A binder for this site has to cover an exposed hydrophobic surface while accommodating the charged side chains around its rim. Burying a charge without a partner is costly, and a salt bridge near solvent has to compete with water. The target is a response regulatory domain-containing protein from Pseudomonadota, possibly a single domain of it, and the binder is a helical minibinder of 64 residues. All structures and effects on binding here are a prediction model's estimates, not measurements.

Target sequence: MRILLVDDDPFMLSMLADMLEDLGQLNVRSESDARQALLVLPQYRPDLLVCDLSMPEMDGIEFLRKAADSHFGGTVALLSGMDAGIRQAAETLARAHGLTLLGTIAKPATPAALAELLTQAAARRAG

Starting binder: GMSPAERRADVERRAKLFREALAGFREAVERLTAELGPDDPEVQFLVRARDLTQPSYDETVAAN

The predicted pose of the binder on its target:
Amino acid sequence: MRILLVDDDPFMLSMLADMLEDLGQLNVRSESDARQALLVLPQYRPDLLVCDLSMPEMDGIEFLRKAADSHFGGTVALLSGMDAGIRQAAETLARAHGLTLLGTIAKPATPAALAELLTQAAARRAG
Amino acid sequence: GMSPAERRADVERRAKLFREALAGFREAVERLTAELGPDDPEVQFLVRARDLTQPSYDETVAAN
């Protein structure tokens, strides 16, 4: 399983990557710049995209729209410290764009939440 | 691929989702602007989210 993490906070990226490695994930790529992440999508072709909503220059809302416009076929999870109503609106928007959304993980992310996300991503990838 | 009926149902489904997302962002903009002020970065993110979502809704509705 290939995993792409997109978050402008390098400490968040490092923490998420460490948790995923502890959960047995060997193919994890991090991008701190949403514009670079868009260039990476067609090359890396992640099975799971974990995207922060609040990023400078190109926020997660714009990133998700552009990923959908380029026909990203993997699964998506959102990472946000915002309240549940805002997270639900972002989830609804991602689905409106046609993305395969698994859900939103509240910051701070936990190993249990990531493990559940990985289970859902694996189920979608299998069939 | 899609039949005309399937295409119409897909447009209606997507329009409903965009409308729901817009309602959520509009509510959050009103609530957090009153609490934090219009210059707060979270409020500005939500304003951008609303403004980026509105054209997608308009385009989806116009396709039907």

At the start, binder helix 1 lays L17, F18, A21, F25 and A28 along the target helix that carries I86, A89, T92, L93 and A96. From binder helix 2, F45 rests against target L53, D59, I61 and M82. Binder R31 and R48 form salt bridges with target D83 and D59, respectively. Each variant is built from the best design so far, called the reference, and compared with it. Edited positions always belong to the binder.

When E20→Y + F25→L is modeled, the complex is strongly destabilized. E20 only grazes target T92, whereas F25 lies against target A89 and L93. The variant has no reliable pose, so its contacts cannot be read. Losing the ring may leave the hydrophobic center underfilled, but the tyrosine could also be responsible.

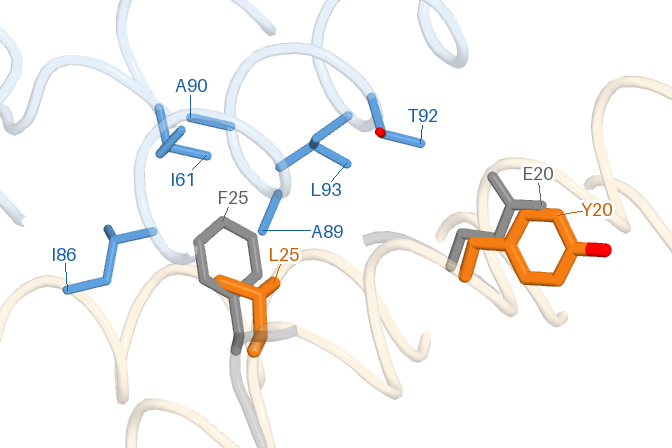
F25→L and E20→Y near target A89, T92 and L93, with old side chains in gray, new ones in orange and target residues in blue. In every panel, a dashed line is a polar contact in that particular model; the text follows the consensus of the predictions, so the two can differ.

L52→R is a predicted gain for binding. On helix 2, the leucine hardly reaches target I61 and E62. Arginine forms salt bridges with target D59 and E62, and binder F25 picks up target I61. A long, positive side chain seems well suited to this acidic edge, and the variant becomes the reference.

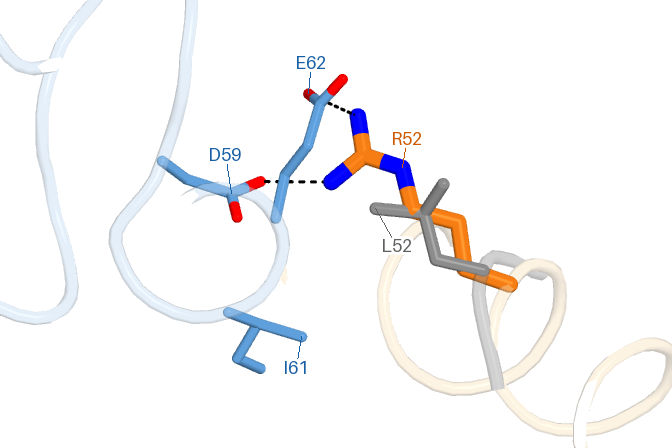
L52→R with target D59, I61 and E62.

S56→D yields a binder expected to hold the target more tightly. One helical turn beyond R52, serine merely brushes target R65 and H97. Aspartate pairs with that arginine and rests against the histidine. The rim changes sign here, and matching it probably explains the gain. D56 joins R52 in the reference.

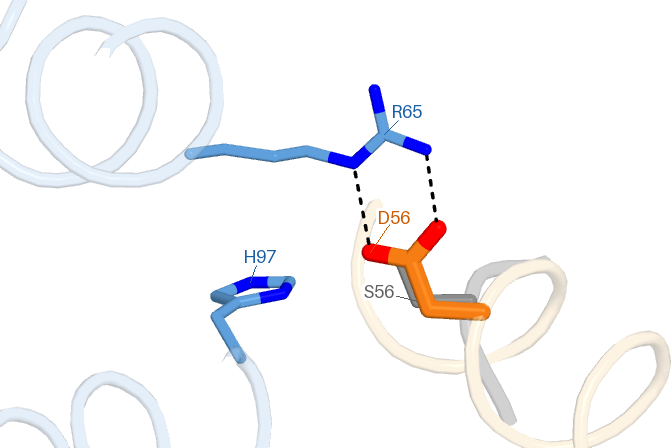
S56→D with target R65 and H97.

A28→L + D58→E is a predicted regression from the reference. Leucine keeps the alanine's contact with target I86 and adds target G85, while position 58 has no lasting contact in either form. The salt bridges from binder R31 to target D83 and from binder R52 to target E62 disappear, perhaps outweighing the extra packing.

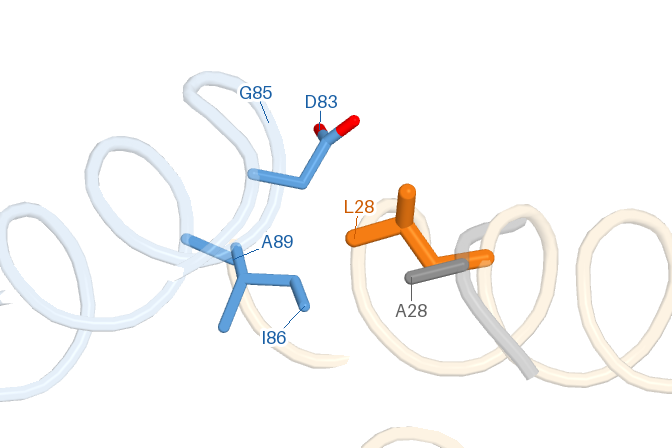
A28→L with target D83, G85, I86 and A89.

With V11→A + G24→S, the modeled complex is much less stable. Position 11 stays off the target. Serine presses on target A89, which glycine barely reaches, and binder A28 loses target I86 as binder E42 gains it. Helix 1 may have no room for a side chain at 24, though the effect of trimming V11 cannot be separated out.

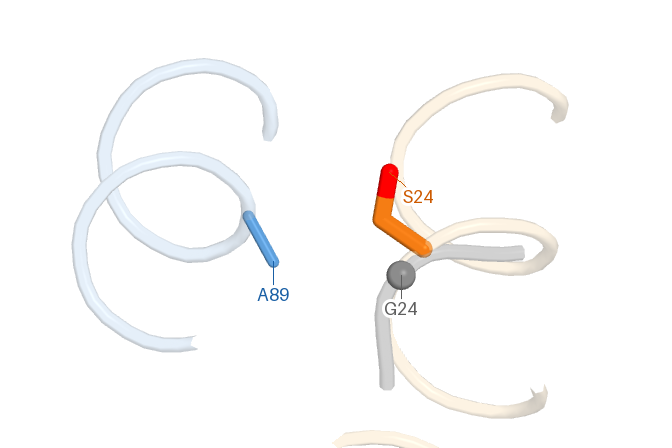
G24→S beside target A89.

A28→L alone is a large predicted loss for binding. Leucine still touches target I86, but the same salt bridges, to target D83 and E62, are lost again. The added bulk likely disturbs how the binder sits. The contacts do not explain why the loss is milder with D58→E present.

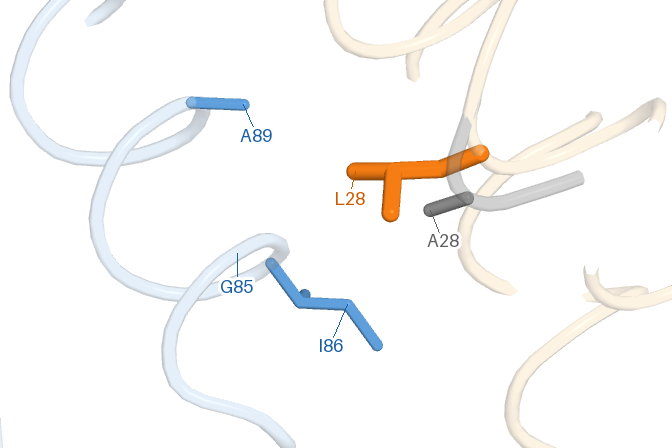
A28→L with target G85, I86 and A89.

T53→I yields a looser binder in the prediction. Both threonine and isoleucine contact target L93 from helix 2. Binder R14 gains a contact with target A96, while binder R52 lets go of target E62. A more hydrophobic side chain beside a leucine looks sensible, but here it may come at the expense of the neighboring charge pair.

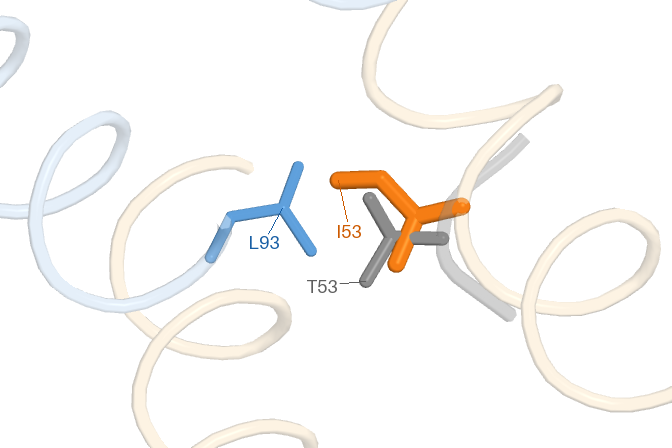
T53→I beside target L93.

D51→N makes no appreciable change to predicted binding. Neither side chain has a steady contact with the target, so this charge appears dispensable. Binder E42 moves near the like charge of target D83 without evident cost. The reference stays as it is.

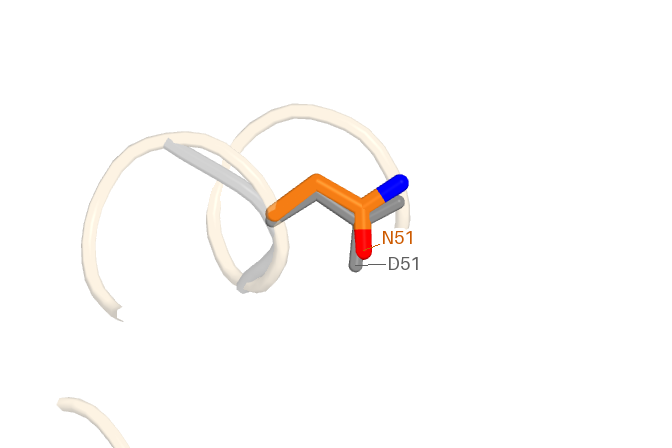
D51→N, with no target residue near enough to draw.

Modeling F45→M + R52→N destabilizes the complex. The pose shifts, and methionine meets target T92 instead of the patch around target I61 and M82 that the ring covers. Asparagine, short and neutral, loses the salt bridge to target E62. Either edit could loosen the hold of helix 2.

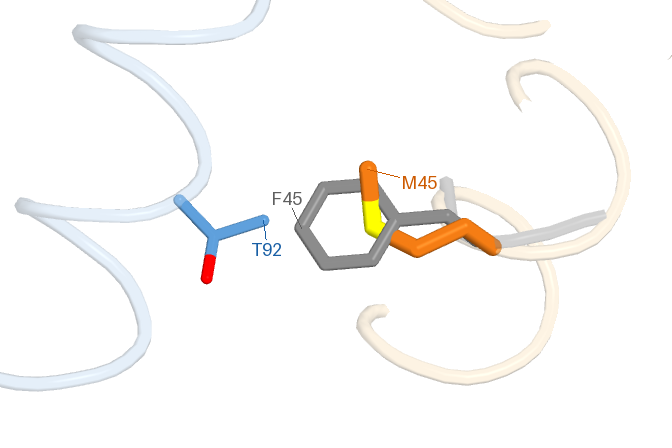
F45→M with target T92, the old binder laid onto the new pose.

A9→R is computed to be binding-neutral. This helix 1 position makes no lasting contact as alanine or arginine, so the added charge has no partner on the target. The edit is not kept.

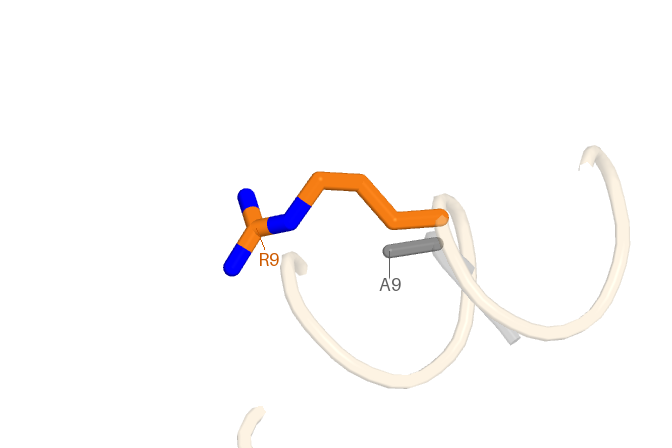
A9→R, with no target residue near enough to draw.

R48→E yields a binder predicted to be weaker. In the reference, R48 now only skims target D59. Glutamate makes no steady contact, and the binder adopts a different pose. Repulsion from the acidic edge is a plausible cause, which suggests that a charge can matter even without a firm salt bridge.

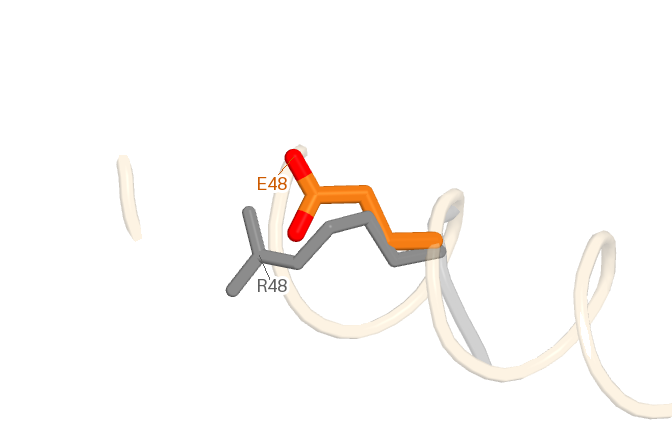
R48→E, with the old binder laid onto the new pose and no target residue near enough to draw.

T53→I + T60→F is a predicted improvement on the reference. Isoleucine again contacts target L93, and position 60 has no steady target contact before or after. Binder R14, however, now hydrogen bonds to the backbone of target A96 and H97. Since T53→I alone is unfavorable, F60 makes the difference in this background, perhaps by adjusting the binder's own packing. Whether it would help alone is untested. Both edits enter the reference.

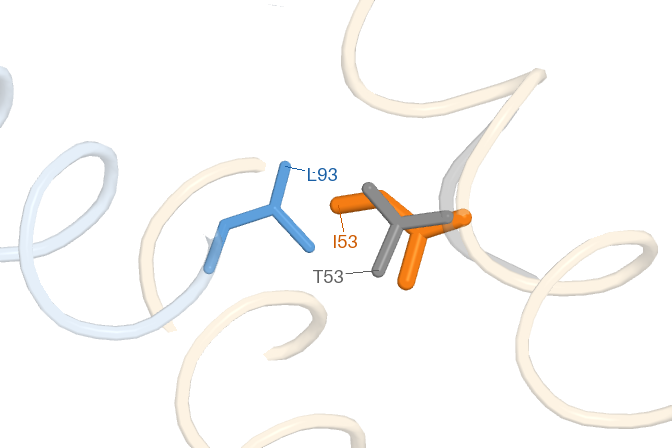
T53→I beside target L93.

When E42→N + F45→V is modeled, the complex loses stability. Asparagine keeps target M82 and adds a hydrogen bond to target S54, but valine retains only target D59 from the ring's contacts. Binder A49 meets target I61, and binder R52 comes close to the like charge of target R65. The uncovered hydrophobic patch is a likely cause, although neither edit is isolated.

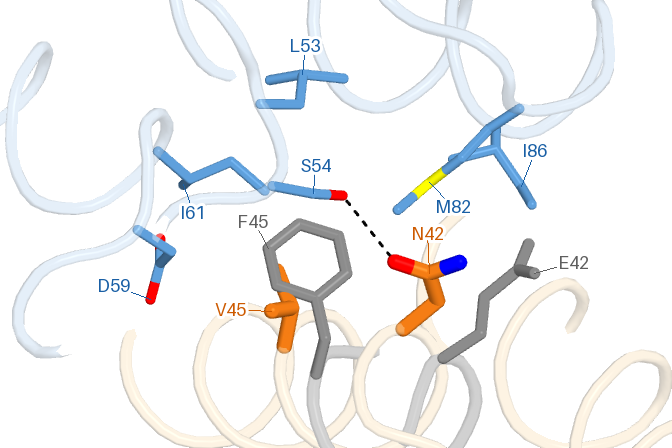
F45→V and E42→N with target L53, S54, D59, I61 and M82.

E42→K + R52→Y is a heavy loss for predicted binding. Lysine touches target M82 much as glutamate does. Tyrosine lies against target E62 but cannot replace the arginine's salt bridge to target D59. This fits a need for positive charge at 52, though the charge reversal at 42 may contribute.

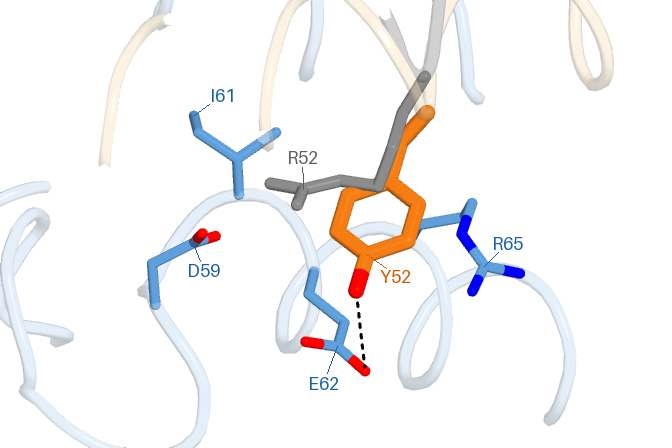
R52→Y with target D59, I61, E62 and R65.

E20→K + R31→I yields a far looser binder in the model. Lysine makes fuller contact with target T92 than glutamate does, while isoleucine gives up the salt bridge to target D83 and finds no other partner. That bridge also vanishes in the A28→L variants, hinting that it secures this end of helix 1. The lysine may share the blame.

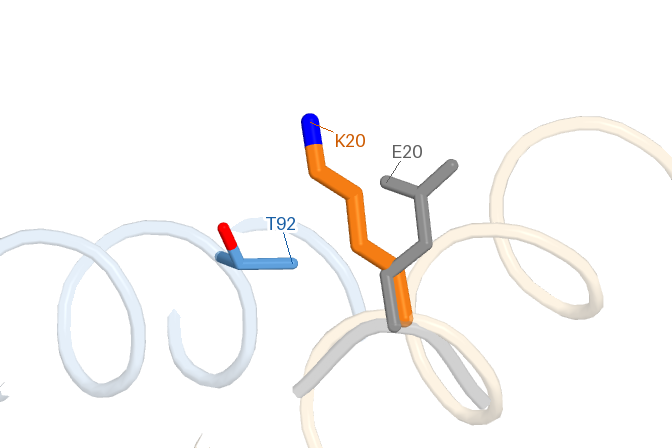
E20→K beside target T92.

E42→Y is a step back in predicted binding. Tyrosine keeps target M82 and also reaches target I86, so the contacts alone do not explain the loss. The glutamate may help through electrostatics or by stabilizing the binder itself.

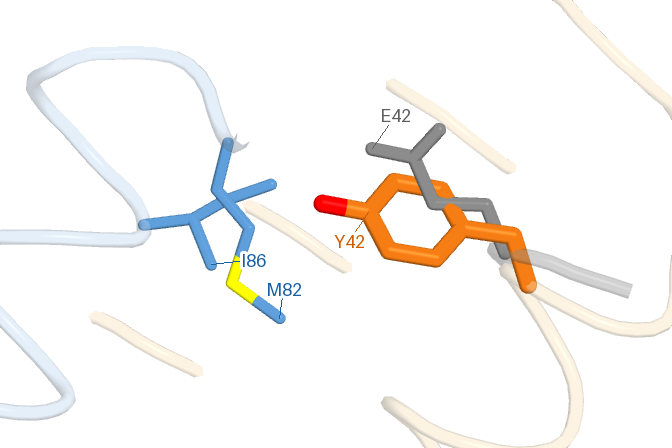
E42→Y with target M82 and I86.

The best design overall carries L52→R + T53→I + S56→D + T60→F. It is predicted to bind far better than the start, with a confidently modeled interface.

Final binder: GMSPAERRADVERRAKLFREALAGFREAVERLTAELGPDDPEVQFLVRARDRIQPDYDEFVAAN

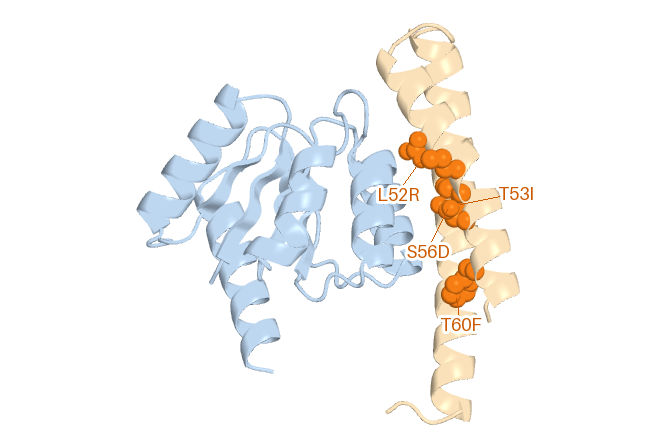
The final complex, with the target in pale blue, the binder in pale orange and the side chains that differ from the start as orange spheres.

The predictions favor a hydrophobic center that fits closely. Binder L17, F18, A21 and F25 cover the target surface around T92, L93 and A96, while A28, L32 and L46 meet target I86, and F45 covers target L53, I61 and M82. Phenylalanine looks safest at 25 and 45, and glycine at 24, although these positions are only changed alongside others. Position 28 favors alanine over leucine, and isoleucine at 53 pays off only in company with F60.

Around the rim, the predictions favor locally matched charges: binder R52 at the acidic edge formed by target D59 and E62, D56 against target R65 and H97, and probably R31 against target D83. Binder R14 adds hydrogen bonds to the target backbone at A96 and H97. The edits to avoid are an acid at 48, added bulk where helix 1 lies close to the target, and, more tentatively, replacements for E20 or E42. Extra contact is no guarantee of a predicted gain, especially when an existing salt bridge is lost along the way.